# Substitutions in a minibinder against IraM

The target was the anti-adapter protein IraM.

Target sequence: MQWNIKNSLVCPVTGTGFSVAASAKNLKLIIWYSGDYFLSIGSVINITQNVVFINGIPGDLQVIHAFPYTENLWSTFSKNIKCPGNQNPMLLICNRRSLCKFTLCPYGARQKRLQ

Starting binder sequence: NKRRYYMVTLYFESRQGDKVLEFETEMRLEKLSRLPSIIDRLMKALGKSFENKDEIRLKLEVKEKEE

The two are predicted to dock like this:
């Protein structure tokens, strides 16, 4: 089944992502996933028994769970899942990289260094 | 054989002086054994823990279904 990503959140504490996925006009899910992966807005995914395809390419994305979408649930996740890039995707430098479980920043921010 | 699965309704409430966080969601699970880790990881993602001094209320309703 093909899903279009409409919105996304990075959860640095768990190294996971939450994304709003739509497959039809009236079917929306909040997909919770891991694998050091992030689904940007506009991504297209296909979920099979064993493999998740992201924009037609096999990815190492593991779905933890899928919730029925509601505005209230998404708003709750948006308010409580903290990553500076969720509010500022153009962030250039992140001073919270040591608290983040992602190997590389999903938003492309660099770690602030002493140098 | 028909598939068995569980519809789990999760009611979550966390209070911190005034009401801070409350939501309800449904989860479809093929195994109930996944539930403790899912809840633990979800609470961590929301910045909450059972060791928090704030009162955490978690209620689960479980219905077994057949597909």
């Amino acid at each position: 089944m093909q899903w279009n990503i409409k919105n996304s959140l990075v959860c640095p504490v768990t190294g996971t992502g939450f994304s709003v996925a739509a497959s039809a006009k009236n079917l929306k899910l909040i997909i919770w996933y891991s694998g050091d992966y992030f689904l940007s807005i506009g991504s297209v995914i296909n979920i099979t028994q064993n493999v998740v395809f992201i924009n037609g390419i096999p990815g190492d994305l593991q779905v933890i769970h899928a919730f029925p979408y509601t505005e209230n649930l998404w708003s709750t996740f948006s308010k409580n899942i903290k990553c500076p890039g969720n509010q500022n995707p153009m962030l250039l430098i992140c001073n919270r990289r040591s608290l983040c479980k992602f190997t590389l920043c999903p938003y492309g921010a660099r770690q602030k260094r002493l140098q | 054989n028909k598939r068995r699965y569980y519809m789990v309704t999760l009611y979550f409430e966390s209070r911190q002086g005034d009401k801070v966080l409350e939501f309800e969601t449904e989860m479809r699970l093929e195994k109930l054994s996944r539930l403790p880790s899912i809840i633990d990881r979800l609470m961590k993602a929301l910045g909450k823990s059972f060791e928090n001094k704030d009162e955490i209320r978690l209620k689960l309703e479980v219905k077994e279904k057949e597909e």

All structures and binding outcomes here were predicted by computer, not measured.

## Trial 1: T to L at position 25, R to V at position 41

In the starting binder, T25 on strand 2 rested against the target's F67 and L73, and R41 on helix 1 against the target's W32 and I64. The pair was worth a look because it severely impaired predicted binding. No reliable bound structure emerged. Both substitutions removed polar groups that may have been useful, but their effects could not be separated.

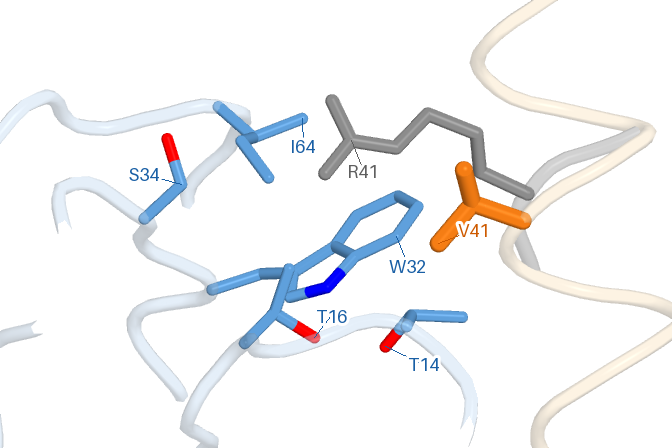
R to V at position 41, with the old side chain gray, the new one orange and target residues, including W32 and I64, blue. Dashes in these pictures mark polar contacts in a single prediction; the text counts only contacts that most of the models share.

## Trial 2: A to E at position 45

The binder's A45, on helix 1, touched the target's F18. Glutamate was predicted to render the binder far less potent at binding than the running best, still the starting design. The variant could not be placed with confidence. A larger, charged side chain was probably hard to bury against an aromatic ring.

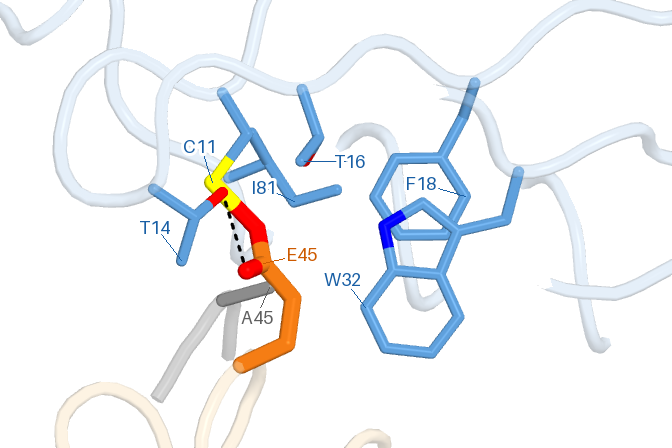
A to E at position 45, near target residues including F18, W32 and I81.

## Trial 3: M to E at position 27, R to M at position 41

M27 on the binder's strand 2 lay against the target's H65, while R41 met the target's W32 and I64. With both substitutions in place, the modelled target was engaged much worse than by the running best. The new contacts were uncertain. Lost packing at 27, lost positive charge at 41, or both may have been responsible.

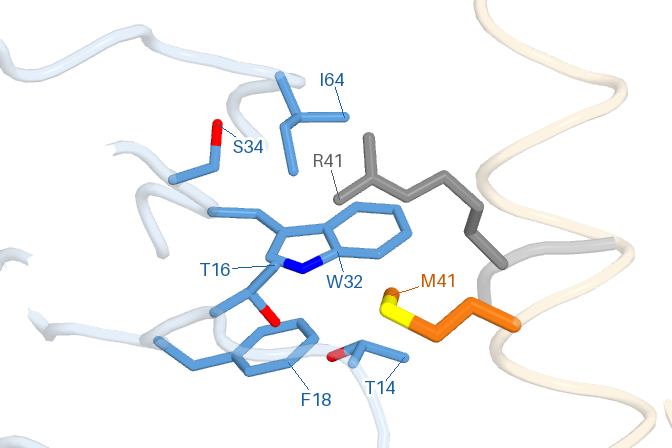
R to M at position 41, overlaid on the earlier pose beside target W32 and I64.

## Trial 4: T to S at position 25, M to I at position 27

Along the binder's strand 2, T25 contacted target F67 and L73, and M27 contacted target H65. When predicted binding was examined, the result was a large loss relative to the running best. No dependable pose was found. Serine lacks threonine's methyl group and isoleucine lacks methionine's reach, so either could have loosened the strand's fit.

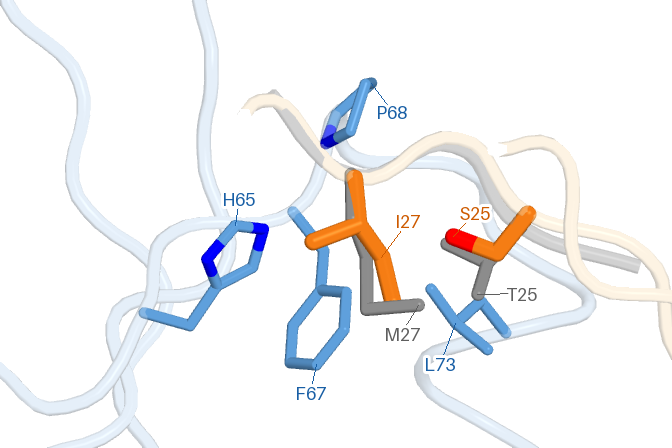
T to S at position 25 and M to I at position 27, overlaid on the earlier pose near target H65, F67 and L73.

## Trial 5: L to T at position 21, A to L at position 45

The binder's L21, on strand 2, leaned on T76 and N80 in a target helix, and A45 sat against target F18. These substitutions badly compromised predicted affinity and left the binding mode unresolved. Threonine may have covered too little surface, or leucine may have needed more room than alanine's site offered.

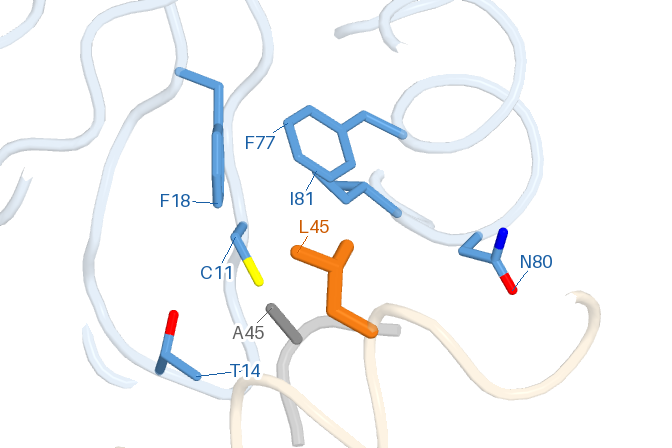
A to L at position 45, among target residues including F18, F77 and I81.

## Trial 6: E to T at position 26

E26, on the binder's strand 2, only grazed the target's H65 and P68. This substitution deserved attention because it sharply reduced predicted binding. No trustworthy complex resulted. Threonine usually suits a strand, and glutamate's faint contacts did not explain the loss.

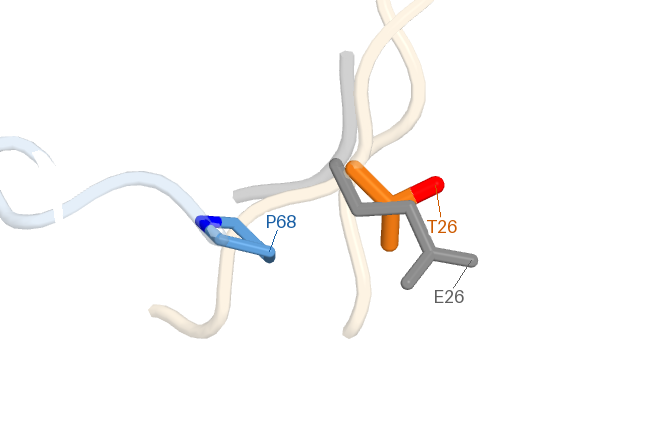
E to T at position 26, superimposed on the earlier pose near target P68.

## Trial 7: R to Y at position 41

The binder's R41, which lay along target W32 and I64, was now changed alone. Tyrosine was expected to make a far weaker binder than the running best, and its placement was uncertain. The site may have preferred a flexible, positively charged chain to a rigid ring. The starting design remained the running best.

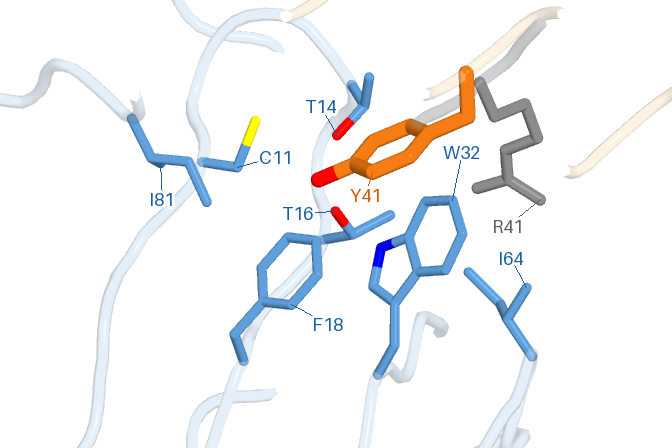
R to Y at position 41, overlaid on the earlier pose near target F18, W32 and I64.

## Trial 8: K to E at position 31, R to K at position 41

On the binder's helix 1, K31 had no lasting target contact, whereas R41 touched target W32 and I64. With these substitutions in place, the target was predicted to be engaged better, and the variant became the running best.

E31 brushed target H65, K41 kept the contact with target W32 but not I64, and the binder's M27 eased away from target H65. Lysine may have fitted better while preserving the charge, or the charge reversal at 31 may have helped. Neither was tested alone.

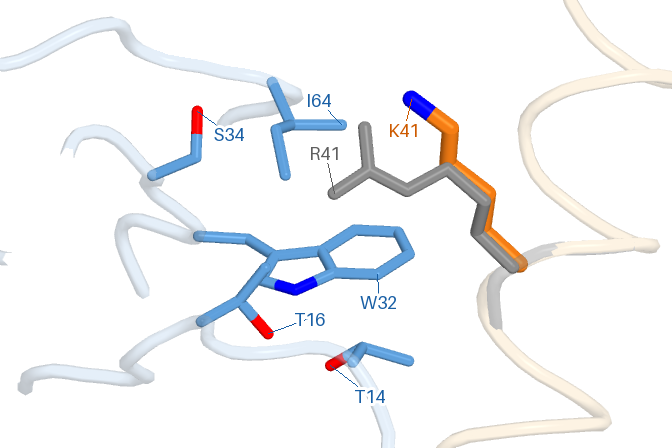
R to K at position 41, beside target T14, W32 and I64.

## Trial 9: M to I at position 27

In the running best, now carrying E31 and K41, M27 only skimmed the target's H65. Binding was computed for the isoleucine variant, and the result was a large loss. I27 skimmed the same histidine, so the contacts offered no explanation.

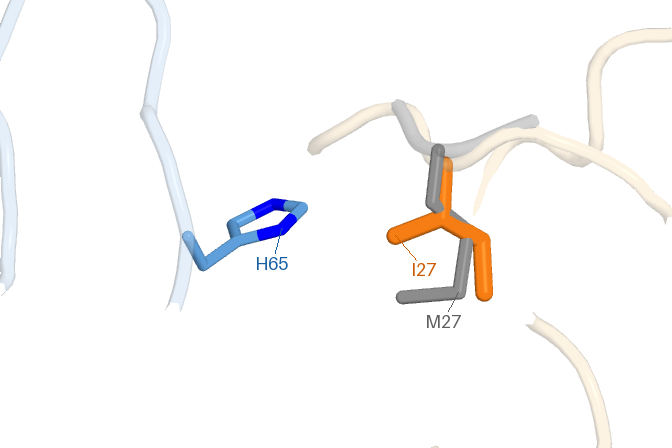
M to I at position 27 near target H65, with the old binder laid onto the new pose.

## Trial 10: T to S at position 25

The binder's T25 rested on the target's F67 in the running best. Serine heavily compromised predicted affinity. S25 formed a hydrogen bond to target H65 instead, and the binder's L21 gained contact with target L73, but its R34 lost a hydrogen bond to the backbone of target I64. Threonine's methyl group and stronger preference for strands may have helped seat this part of the binder.

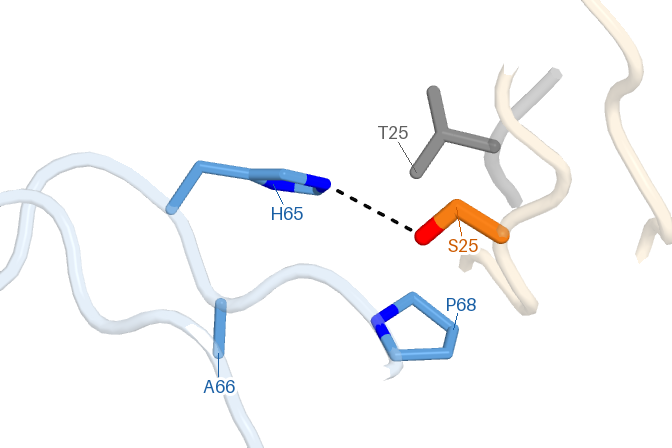
T to S at position 25 near target H65, A66 and P68, with the old binder laid onto the new pose.

## Trial 11: E to R at position 26

The binder's E26 made only glancing contact with target P68. The charge reversal was worth examining because it greatly impaired modelled binding. No reliable pose remained to show why. As with threonine, the cost exceeded anything the original contact suggested.

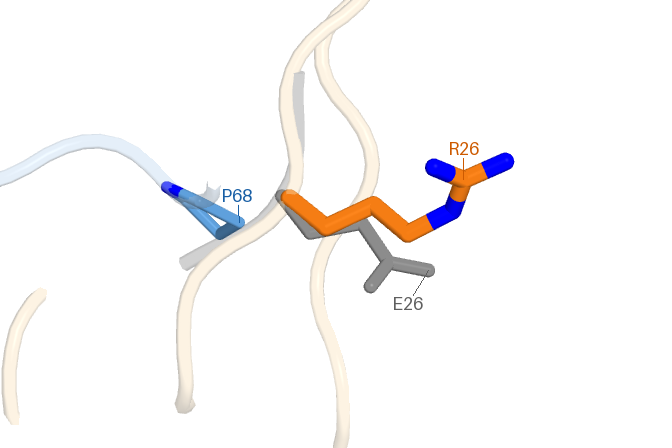
E to R at position 26, overlaid on the earlier pose near target P68.

## Trial 12: K to M at position 48

K48 sat in a binder loop, with no persistent contact to the target. Methionine was predicted to render the binder more potent at binding, and it joined E31 and K41 in the running best. M48 made no persistent contact either, but K19 on the binder's strand 2 now lay against target N80. The benefit was probably indirect, perhaps through a change in the loop's shape or charge.

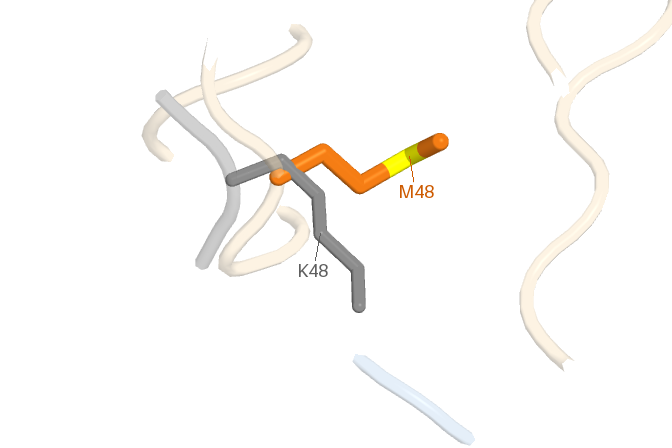
K to M at position 48, with no target residue close enough to draw.

## Trial 13: K to R at position 44, E to Y at position 61

K44 on the binder's helix 1 touched target V13 and T14, close to the like charge of target K101. The binder's E61, on strand 3, had no stable target contact. With both substitutions in place, the target was engaged about as well in the prediction, and neither was kept. R44 only brushed target V13, and Y61 found no steady partner. Reduced packing may have offset reduced repulsion.

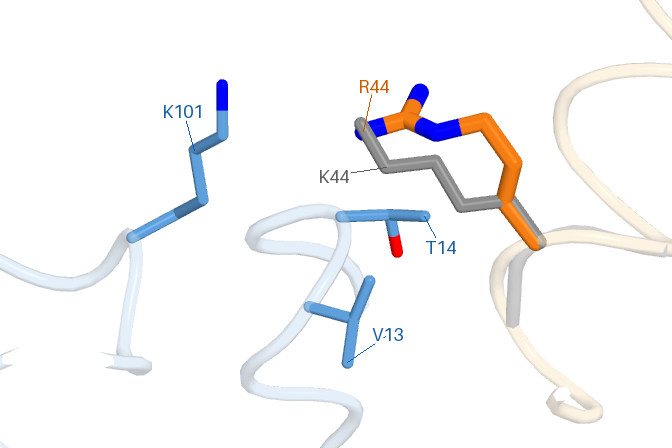
K to R at position 44, with target V13, T14 and K101.

## Trial 14: K to R at position 41, A to I at position 45

The binder's K41 lay against target T14 and W32, and its A45 against target F18. Predicted binding for this variant showed a loss relative to the running best.

R41 met target W32 and I64, while I45 reached target C11, T14, F18, W32 and I81. Elsewhere, the binder's I38 and L46 gained packing on target H65 and T76 respectively, while its T25 and K44 lost packing on target H65 and V13. The added bulk may have nudged the helix out of its preferred fit, despite the wider contacts.

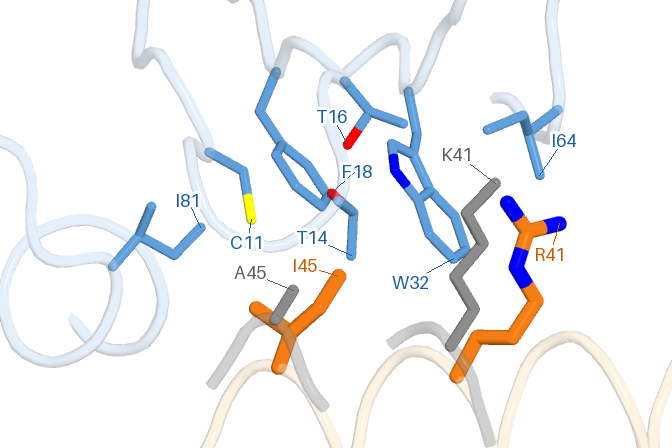
K to R at position 41 and A to I at position 45, near target T14, F18, W32 and I64.

## Trial 15: K to R at position 44, K to A at position 53

The binder's K44 still rested on target V13 and T14, near target K101, while its loop residue K53 had no regular target contact. The substitutions boosted predicted affinity, and both were carried forward.

R44 lightly touched target V13 and T14, and A53 had no steady contact. Since R44 had brought no gain alongside Y61, removing the charge at 53 may have mattered, although no variant isolated it.

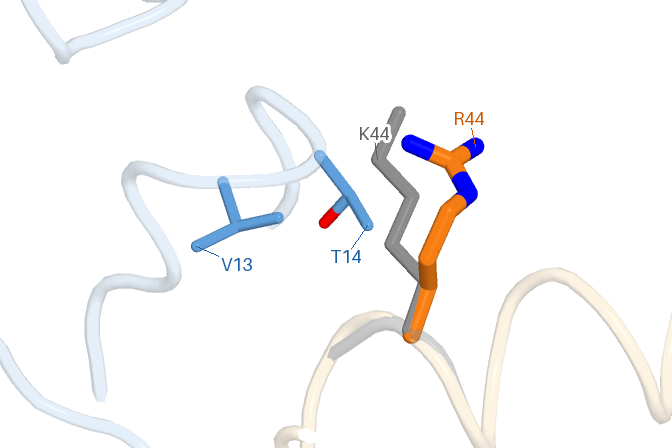
K to R at position 44, beside target V13 and T14.

## Trial 16: K to N at position 19, A to Y at position 45

In the new running best, K19 contacted target N80 and A45 contacted target F18. This pair merited a look because it drastically weakened predicted binding. The bound arrangement was uncertain. Tyrosine was plausibly too large for alanine's site, though the shorter side chain at 19 may also have contributed.

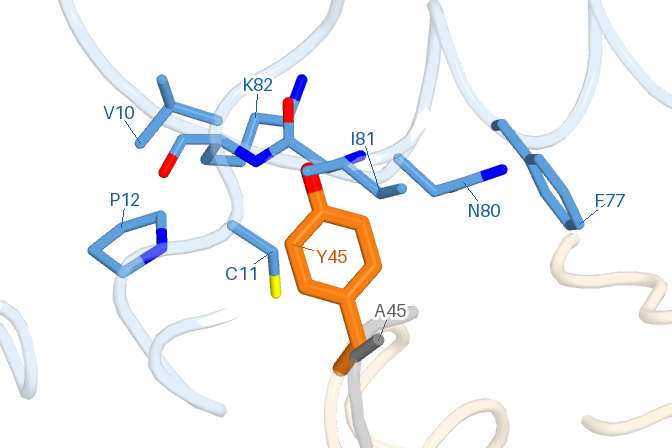
A to Y at position 45, overlaid on the earlier pose near target C11, F77, N80 and I81.

## Trial 17: K to M at position 41, L to Y at position 46

On the binder's helix 1, K41 met target T14 and W32, and L46 nestled against target F77, N80 and I81. The pair was predicted to leave the binder far less potent at binding than the running best.

The pose shifted, with M41 against target W32 and I64. Y46 hydrogen-bonded to the backbone of target T76 and still touched N80, but no longer F77 or I81. The binder's T25 traded its hydrogen bond to target H65 for contact with F67, while its K19 and F23 lost target N80 and F67 respectively. A new polar bond probably could not replace leucine's hydrophobic fit, though the lost charge at 41 could also have counted.

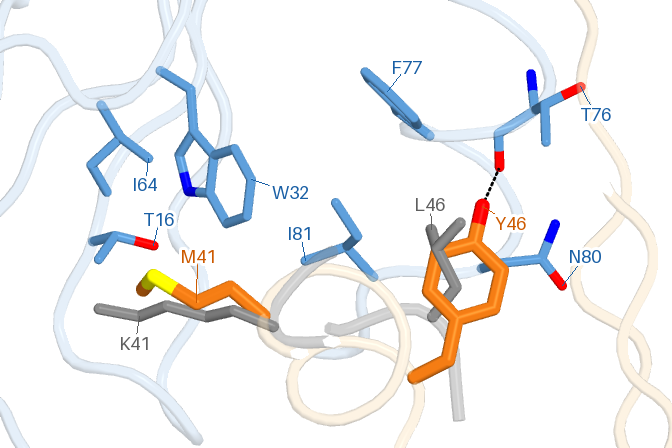
K to M at position 41 and L to Y at position 46, near target W32, I64, T76 and N80.

## Trial 18: E to S at position 26

The binder's E26 now just grazed target H65. With serine in place, modelled engagement was about equal to that of the running best, which was retained. S26 grazed the same residue. A negative charge was apparently dispensable in this background, but the contacts did not reveal why serine fared differently from threonine and arginine.

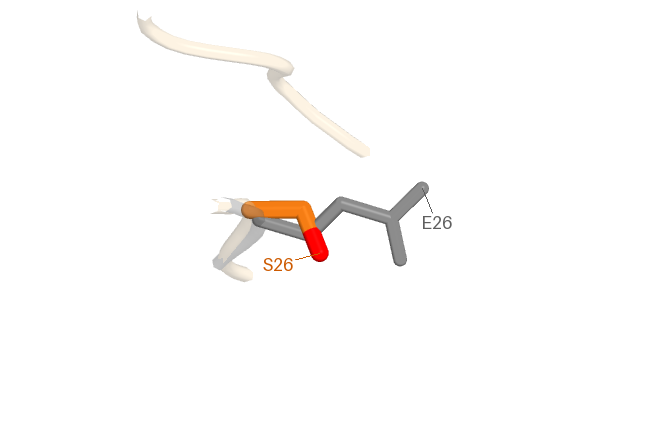
E to S at position 26, with no target residue near enough to draw.

## Trial 19: E to D at position 26, L to F at position 46

The binder's E26 lightly touched target H65, and its L46 fitted against target F77, N80 and I81. When binding was computed, the result was a large loss relative to the running best. No convincing pose emerged. An aromatic ring may again have fitted poorly at 46, or aspartate may have destabilized the strand.

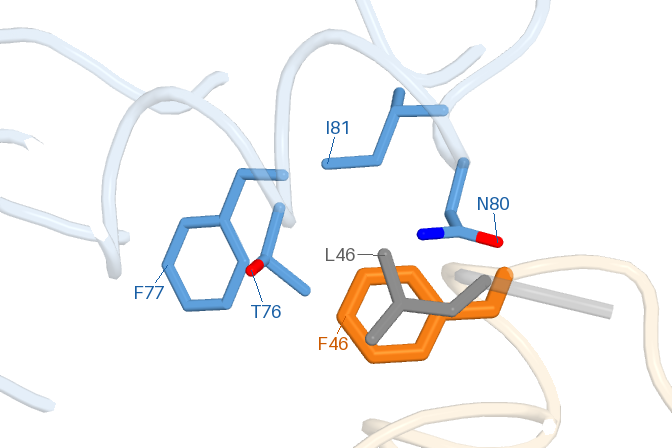
L to F at position 46, near target T76, F77, N80 and I81.

## The final design and what IraM wanted

The overall best came from trial 15 and was predicted to bind far better than the start. It carried K to E at position 31, R to K at position 41, K to R at position 44, K to M at position 48 and K to A at position 53.

Final binder sequence: NKRRYYMVTLYFESRQGDKVLEFETEMRLEELSRLPSIIDKLMRALGMSFENADEIRLKLEVKEKEE

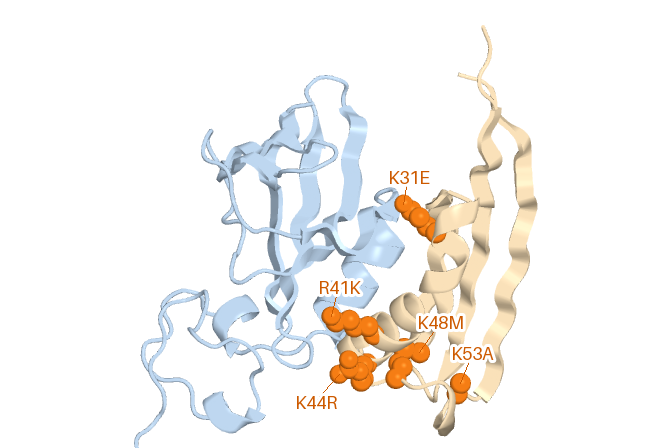
The whole final complex, with the target pale blue, the binder pale orange and side chains that differ from the start as orange spheres.

The predictions favored a largely hydrophobic interface, confidently modelled in the final design. On the binder's helix 1, L42 lay against target F18, W32, F67 and F77, A45 against target F18, and L46 against target F77, N80 and I81. K41 flanked them at target T14 and W32. On the binder's strand 2, F23 covered target F67 and L73, T25 touched and hydrogen-bonded to target H65, and K19 reached target N80.

The favored binder side chains were a small one at 45, a flexible positive one at 41, threonine at 25, methionine at 27 and, on evidence from paired substitutions only, leucine at 46. F23 and L42 were never varied. The predictions argued against charge or bulk at 45, uncharged replacements at 41, aromatic rings at 46, and threonine or arginine at 26. Every predicted gain preserved the hydrophobic core and included replacing a binder lysine outside the steady interface with a neutral or acidic residue, a hint that less positive charge there suited this target.